Student: The target is a bacterial polymerase nucleotidyl transferase domain-containing protein: MDSRADIIEQLKIFRKNLEKRIHVDRVIFFGSRVSGGPGGDSDIDLIVVSEDFAGKRFRHRPLGFYDYWTLEYPVDFLCYTTEEFDKLKDQVTIVRNAVDTGVEIS
The starting binder is an antibody Fv: VH: QVQLVQSGAEVKKPGASVKVSCRASGYTIRAYLTHWVRQAPGQGLEWMGWSFARVRQTNYTQKFQGRVTLTTDTSINTAYMELSRLRPDDTAVYYCARMRVRPSPEDSDEPWGQGTLVTVSS VL: QSVLTQPPSASGSPGQSVTISCTGTSNGDVDFDYVSWYQHHPGKAPKLMIYEVSKRPSGVPDRFSGSKSGNTASLTVSGLQAEDEADYYCNSYLDSGTIVFGGGTKLTVL

Computed backbone of the complex, before any changes:
Amino acid sequence: MDSRADIIEQLKIFRKNLEKRIHVDRVIFFGSRVSGGPGGDSDIDLIVVSEDFAGKRFRHRPLGFYDYWTLEYPVDFLCYTTEEFDKLKDQVTIVRNAVDTGVEIS
Amino acid sequence: QVQLVQSGAEVKKPGASVKVSCRASGYTIRAYLTHWVRQAPGQGLEWMGWSFARVRQTNYTQKFQGRVTLTTDTSINTAYMELSRLRPDDTAVYYCARMRVRPSPEDSDEPWGQGTLVTVSS
Amino acid sequence: QSVLTQPPSASGSPGQSVTISCTGTSNGDVDFDYVSWYQHHPGKAPKLMIYEVSKRPSGVPDRFSGSKSGNTASLTVSGLQAEDEADYYCNSYLDSGTIVFGGGTKLTVL
Repeated sequence: MDSRADIIEQLKIFRKNLEKRIHVDRVIFFGSRVSGGPGGDSDIDLIVVSEDFAGKRFRHRPLGFYDYWTLEYPVDFLCYTTEEFDKLKDQVTIVRNAVDTGVEIS
Repeated sequence: QVQLVQSGAEVKKPGASVKVSCRASGYTIRAYLTHWVRQAPGQGLEWMGWSFARVRQTNYTQKFQGRVTLTTDTSINTAYMELSRLRPDDTAVYYCARMRVRPSPEDSDEPWGQGTLVTVSS
Repeated sequence: QSVLTQPPSASGSPGQSVTISCTGTSNGDVDFDYVSWYQHHPGKAPKLMIYEVSKRPSGVPDRFSGSKSGNTASLTVSGLQAEDEADYYCNSYLDSGTIVFGGGTKLTVL
């Protein structure tokens, strides 16, 4: 069974692999697996921030990220440019909630 | 030496099901998406779906919803595609492949199985 | 009809260059940053020739090149050789993460 700390260490590996392909500004782990009490097959929720998403449709941004995924859990990616992230974190949004309650993956 | 080896040709009647196997060697099939692509005689390549056993997810084109089942037996490093309620226009060569969106320049190998001919006729 | 449209055929003489187009519909569902090109000889598995619009896998000759402009991707085969005679398919990803192939182009070397 993976502890929260074990998941965080695995997410660092994901970030490191992703950084080989795009510039990664931030990765934020959030949602039910951070707050505790998830089911065994709950998705991991991640925000990924990168200027390399500029000019790409929102739904296209996470294409290929499973190529770097080593965790045994499904994942939901929310991918923002730095400008989008900075704007949304200051409004009543899922991004603000993730910043307030999530874990930064460095 | 990564490789995908598929099961042999099948002859089926309309209404039957077929299950094609795809065994990986040189890599762990659980760790990558396995895609299925078919080609009917005189037609182009048609993508059917993928499975990702690590996270127990699949994705299919709408055309095959309800008729295709993609599974993986990780203990024998093998993926399966099952197509039910076969019709004569399901006659095709079926391929499995480890396709990636962003292969690295150093490791851009994309193994494909040799293909499995499925013939559906009365 | 595929959302990616290719000419059904193309031809050239040995030593010449041929360009095959792959055009998406205007609705923007196709991610033209991830266009791949496949060479398919009858009786063999398809072979990846180009990925991410213009990158070549190891072992693919540099006479195969790719590009895009707007909703059109192009495969150029220069220095045409007899073994280049094959079917060529583009593919890419839709918003849903599913893949679409173009209809294919039969390349004939004259």
Where do they meet?

Tutor: All structures and outcomes here are computed predictions, untested by experiment. Numbering is sequential along each chain, and binder residues are marked heavy or light. Heavy Trp50, Phe52 and Gln57 surround target Tyr66, while heavy Arg30 and Arg54 pair with target Glu72. Light-chain aspartates face target Lys56, Arg57 and His60.

Student: Do heavy arginine 54 to tyrosine and glutamine 57 to histidine weaken or strengthen the grip?

Tutor: They greatly weaken the predicted grip. No reliable pose emerges, perhaps because tyrosine cannot supply the salt bridge to target Glu72. The glutamine that hydrogen-bonds to target Tyr66 is gone too.

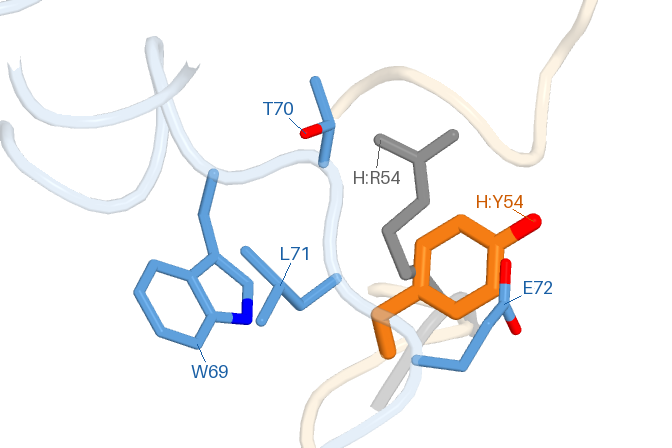
Heavy arginine 54 to tyrosine overlaid on the earlier pose, with the old side chain gray, the new orange and target Trp69 to Glu72 blue. In every panel, a dashed line is a polar contact in that particular model; only those that persist from model to model count as bonds in the text.

Student: True or false: heavy serine 104 to histidine, with light aspartate 33 to arginine and aspartate 95 to glutamate, boosts affinity.

Tutor: False; predicted affinity plunges, and the pose is uncertain. Light Asp33 pairs with target Lys56, so arginine there plausibly turns attraction into repulsion.

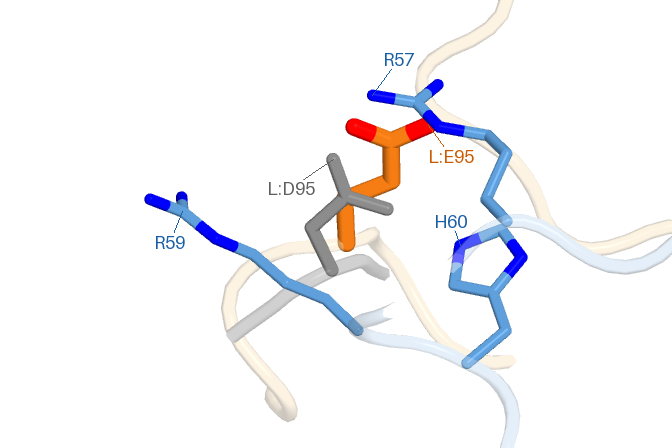
Light aspartate 95 to glutamate, overlaid on the earlier pose near target Arg57, Arg59 and His60.

Student: Rate heavy valine 55 to isoleucine with serine 104 to aspartate.

Tutor: Beneficial, by prediction, and this becomes the current lead. The larger heavy Ile55 reaches target Tyr66 as well as Tyr73 and Pro74, while heavy Asp104 gains a salt bridge to target Arg21. Either may outweigh a lost backbone hydrogen bond between heavy Arg102 and target Tyr68.

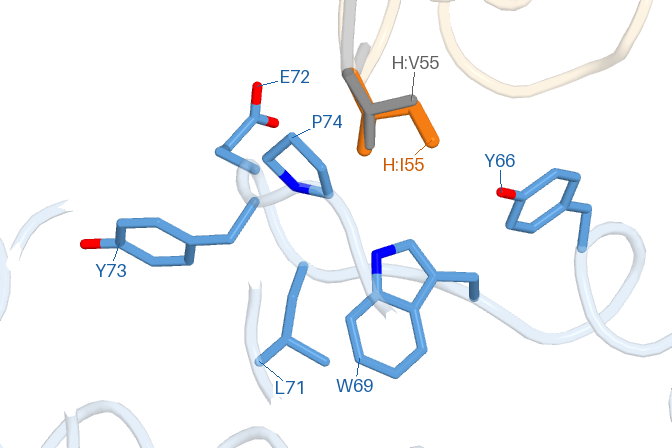
Heavy valine 55 to isoleucine, beside target Tyr66, Tyr73 and Pro74.

Student: How do heavy isoleucine 55 to tyrosine and valine 101 to leucine affect the bound state?

Tutor: The modelled complex is severely destabilised, with no dependable pose. Both original residues already lie against the target, heavy Val101 at target Leu63 and Gly64, so extra bulk may not fit.

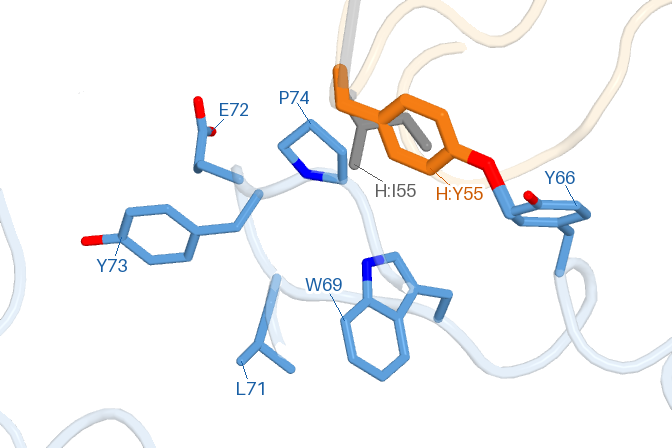
Heavy isoleucine 55 to tyrosine, beside target Tyr66 and Tyr73.

Student: Does heavy isoleucine 55 to leucine, with light aspartate 29 and tyrosine 34 both to asparagine, make a stronger partner?

Tutor: No, a weaker one is predicted. Heavy Leu55 touches more of the target, but heavy Arg54 loses some packing, and light Asn34 gives up the ring's contact with target Leu63.

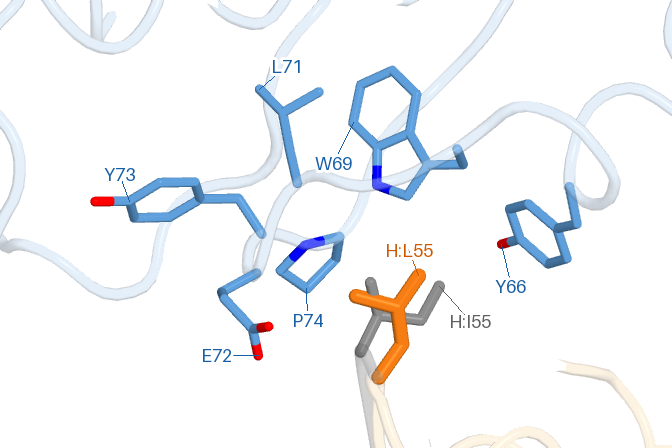
Heavy isoleucine 55 to leucine, beside target Trp69, Glu72 and Tyr73.

Student: Should light aspartate 29 to serine, tyrosine 93 to serine and leucine 94 to phenylalanine go into affinity maturation?

Tutor: No; they badly undermine predicted binding. The pose is unresolved, though serine probably cannot cover hydrophobic target Leu63 as light Tyr93 does.

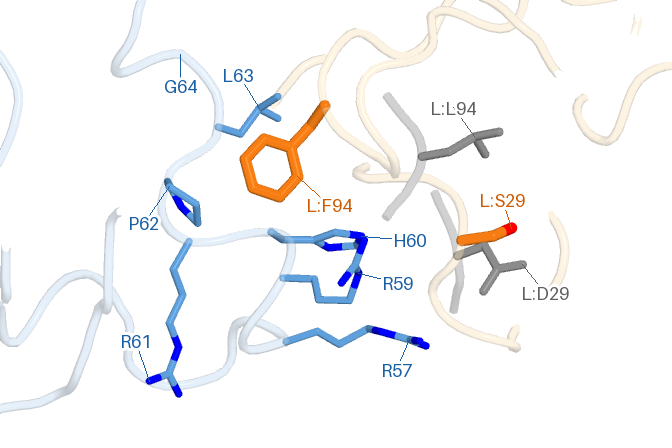
Light aspartate 29 to serine and leucine 94 to phenylalanine, overlaid on the earlier pose near target His60 and Leu63.

Student: Do heavy phenylalanine 52 to leucine and isoleucine 55 to valine, with light aspartate 29 to asparagine, loosen or tighten the grip?

Tutor: They loosen the computed grip. Both heavy replacements still touch target Tyr66, but heavy Trp50 no longer does, and heavy Arg54 loses its salt bridge. Light Asn29 also lacks the backbone hydrogen bond to target His60.

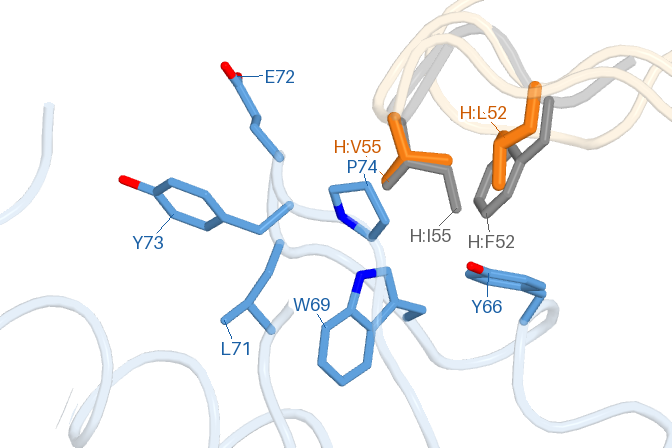
Heavy isoleucine 55 to valine and phenylalanine 52 to leucine, around target Tyr66.

Student: True or false: heavy glutamine 57 to asparagine with light aspartate 33 to glutamate raises affinity.

Tutor: False; expected affinity drops. The shorter amide loses its hydrogen bond to target Tyr66, and the longer acid its salt bridge to target Lys56. Reach seems to matter even when chemistry is conserved.

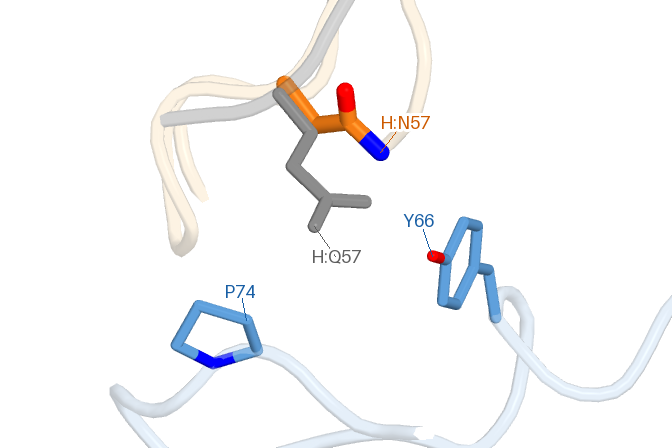
Heavy glutamine 57 to asparagine, near target Tyr66 and Pro74.

Student: Rate light tyrosine 34 to proline, aspartate 95 to glycine and serine 96 to tyrosine.

Tutor: Harmful, the prediction says. Light Tyr96 gains contact with target Arg59, but glycine forfeits the salt bridge to target Arg57 and hydrogen bond to His60. Packing around target Leu63 also thins.

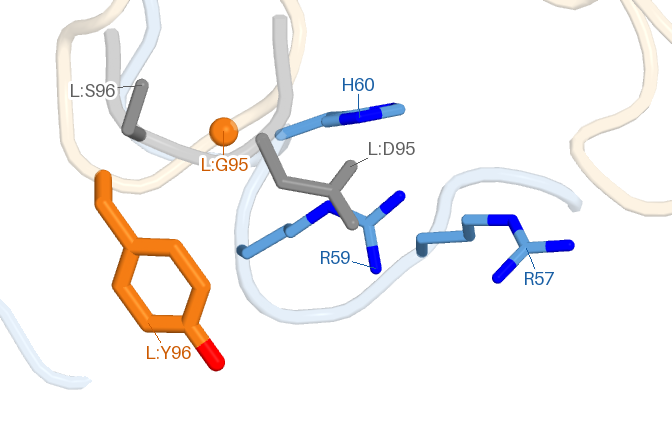
Light aspartate 95 to glycine and serine 96 to tyrosine, near target Arg57, Arg59 and His60.

Student: What do heavy isoleucine 55 to leucine, arginine 100 to tyrosine and valine 101 to alanine do to the complex?

Tutor: They are predicted to destabilise it greatly. Alanine may be too small to cover target Leu63 and Gly64, but without a trustworthy pose the cause stays open.

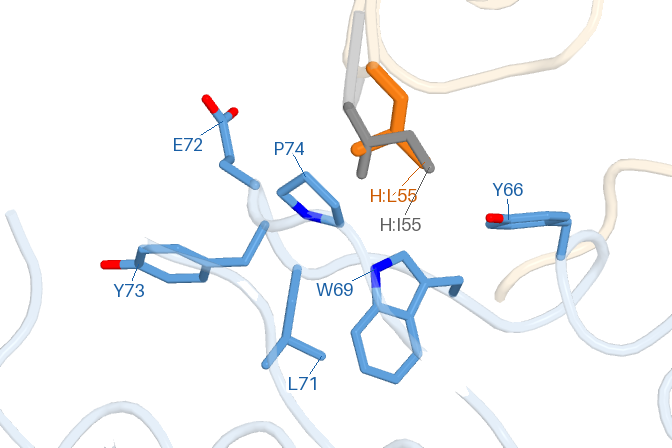
Heavy isoleucine 55 to leucine, near target Tyr66 and Pro74.

Student: Do heavy leucine 33 to isoleucine, arginine 100 to glutamate and arginine 102 to methionine give a stronger partner?

Tutor: Yes, a stronger one as modelled, and all three join the current lead. Heavy Met102 adds packing against target Gly64 and Tyr68, plus a backbone hydrogen bond to the latter. A flexible, neutral chain may suit neighbouring target Arg21 better than another positive charge. Heavy Ile33 still meets target Tyr66. Heavy Glu100 sits near the like-charged target Asp67, which does not explain a gain.

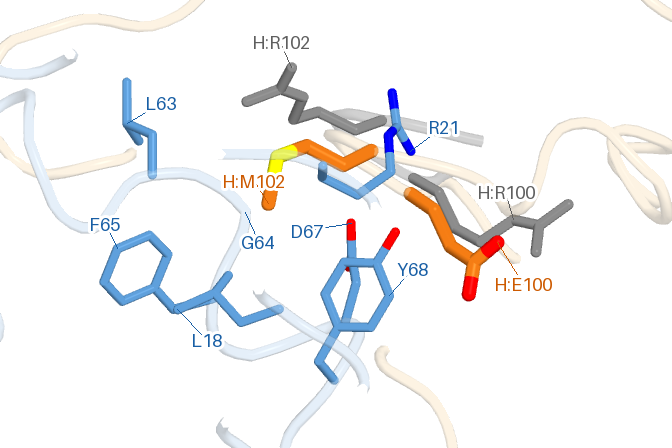
Heavy arginine 102 to methionine and arginine 100 to glutamate, near target Arg21, Asp67 and Tyr68.

Student: Should heavy prolines 103 and 105 to leucine, with light aspartate 95 to tyrosine, be carried forward?

Tutor: No; computed binding falls steeply and no clear pose remains. The prolines may brace their loop near target Arg21, and tyrosine cannot reproduce the aspartate's salt bridges to target Arg57 and Arg59.

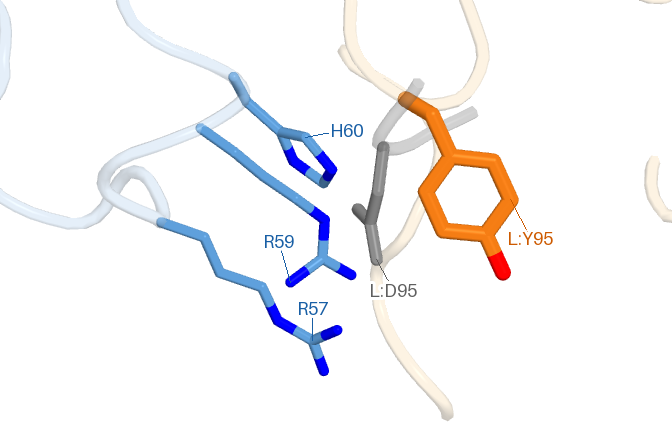
Light aspartate 95 to tyrosine, overlaid on the earlier pose near target Arg57 and Arg59.

Student: Do heavy phenylalanine 52 to tyrosine and proline 103 to aspartate weaken or strengthen the hold?

Tutor: They sharply weaken the predicted hold, leaving the placement uncertain. The added hydroxyl may fit poorly against target Tyr66, or losing proline may disturb its backbone hydrogen bond to target Arg21.

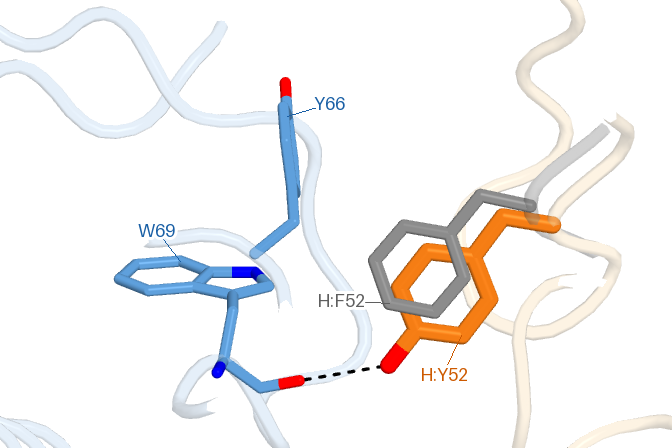
Heavy phenylalanine 52 to tyrosine, beside target Tyr66 and Trp69.

Student: True or false: heavy isoleucine 55 and methionine 102, both to phenylalanine, improve affinity.

Tutor: False; modelled affinity is far lower. Heavy positions 33, 50 and 55 all lose their packing with target Tyr66, and heavy Phe102 lacks the backbone hydrogen bonds to target Arg21 and Tyr68. Rigid rings may push these loops out of place.

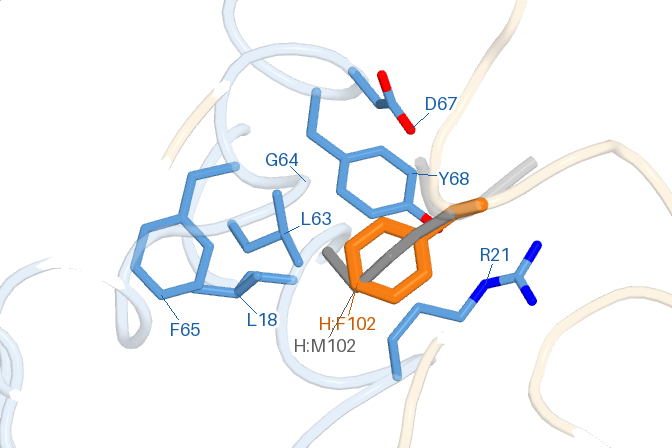
Heavy methionine 102 to phenylalanine, near target Arg21 and Tyr68.

Student: Rate heavy methionine 102 to isoleucine, with light aspartate 29 to leucine and valine 30 to glutamine.

Tutor: Harmful, as computed. Heavy Ile102 keeps the packing but loses the same two backbone bonds, perhaps through branching near the backbone. Light Leu29 cannot form the salt bridge to target Arg57, and light Gln30 only grazes target His60.

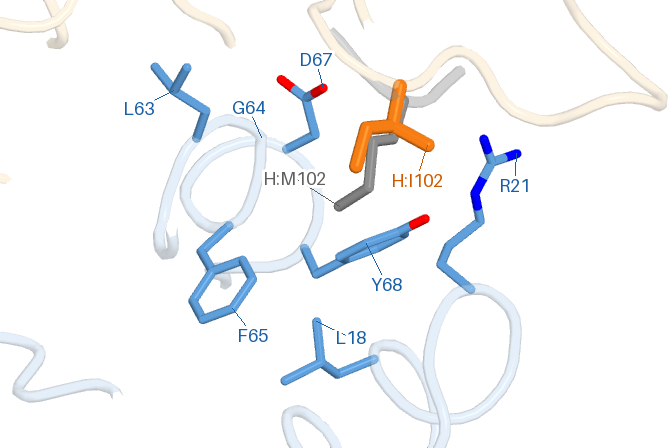
Heavy methionine 102 to isoleucine, near target Arg21, Gly64 and Tyr68.

Student: How does the bound state respond to heavy glutamate 100 to asparagine and valine 101 to histidine, with light leucine 94 to threonine?

Tutor: It is strongly destabilised in the prediction. Asparagine removes the like-charge pairing, but heavy His101 loses both the packing against target Leu63 and Gly64 and the backbone hydrogen bond to target Asp67, which probably costs more.

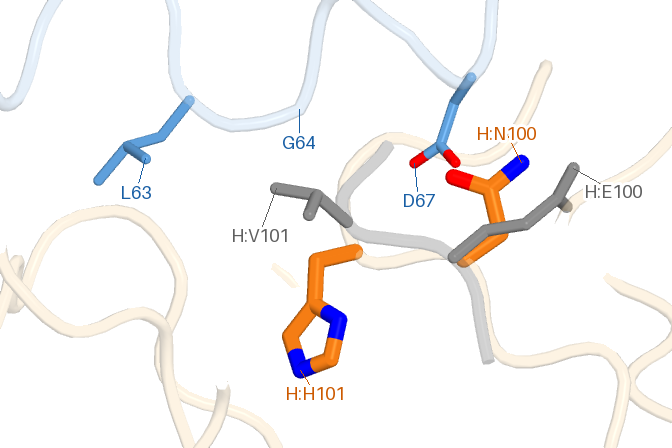
Heavy valine 101 to histidine and glutamate 100 to asparagine, near target Leu63, Gly64 and Asp67.

Student: Does heavy glutamate 100 to isoleucine, with light aspartate 29 to valine and aspartate 95 to threonine, beat the current lead?

Tutor: No, a much weaker partner is expected. Heavy Ile100 still rests against target Asp67, but the light replacements remove salt bridges to target Arg57 and Arg59, a likely reason.

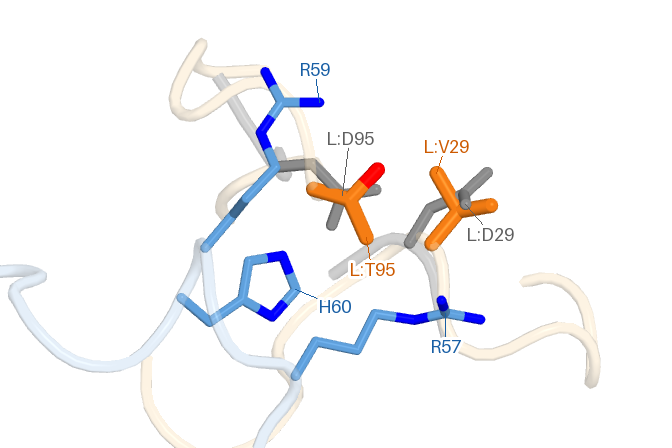
Light aspartate 95 to threonine and aspartate 29 to valine, near target Arg57, Arg59 and His60.

Student: Should heavy glutamine 57 to lysine, with light glycine 97 to asparagine and isoleucine 99 to alanine, go into affinity maturation?

Tutor: Yes; they boost predicted binding and enter the current lead. Lysine is long enough to keep the hydrogen bond to target Tyr66. Light Ser96 now packs against that ring, and light Asp29 pairs with target Arg59. Light Asn97 only brushes the target and light Ala99 makes no lasting contact, so any contribution from them is probably indirect.

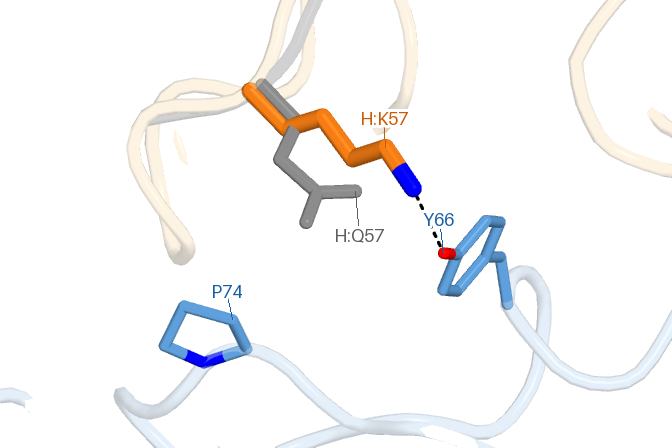
Heavy glutamine 57 to lysine, near target Tyr66 and Pro74.

Student: Which design comes out best overall?

Tutor: The one combining rounds 3, 11 and 18, predicted to bind far better than the start: VH: QVQLVQSGAEVKKPGASVKVSCRASGYTIRAYITHWVRQAPGQGLEWMGWSFARIRKTNYTQKFQGRVTLTTDTSINTAYMELSRLRPDDTAVYYCARMEVMPDPEDSDEPWGQGTLVTVSS VL: QSVLTQPPSASGSPGQSVTISCTGTSNGDVDFDYVSWYQHHPGKAPKLMIYEVSKRPSGVPDRFSGSKSGNTASLTVSGLQAEDEADYYCNSYLDSNTAVFGGGTKLTVL

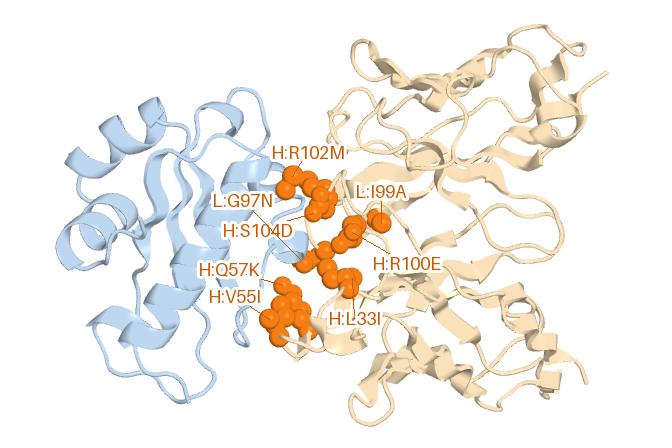
The final complex, with the target pale blue, the binder pale orange and side chains that differ from the start as orange spheres.

Student: What does this target want from a binder?

Tutor: Every round combines replacements, so individual preferences are inferences. The predictions favor enclosing target Tyr66 with hydrophobic heavy Ile33, Trp50, Phe52 and Ile55, plus a long hydrogen-bond donor at heavy 57. Nearby, heavy Arg30 and Arg54 complement target Glu72.

They favor compact heavy Val101, flexible Met102 and rigid Pro103, whose backbone bonds to target Arg21, Asp67 and Tyr68. Light Tyr34 and Tyr93 cover target Leu63, while aspartates at light 29, 31, 33 and 95 suit the basic stretch from target Lys56 to His60.

They argue against aromatic rings at heavy 55 or 102, resizing heavy Val101, shortening heavy 57, and removing or lengthening the light-chain acids that face that basic stretch.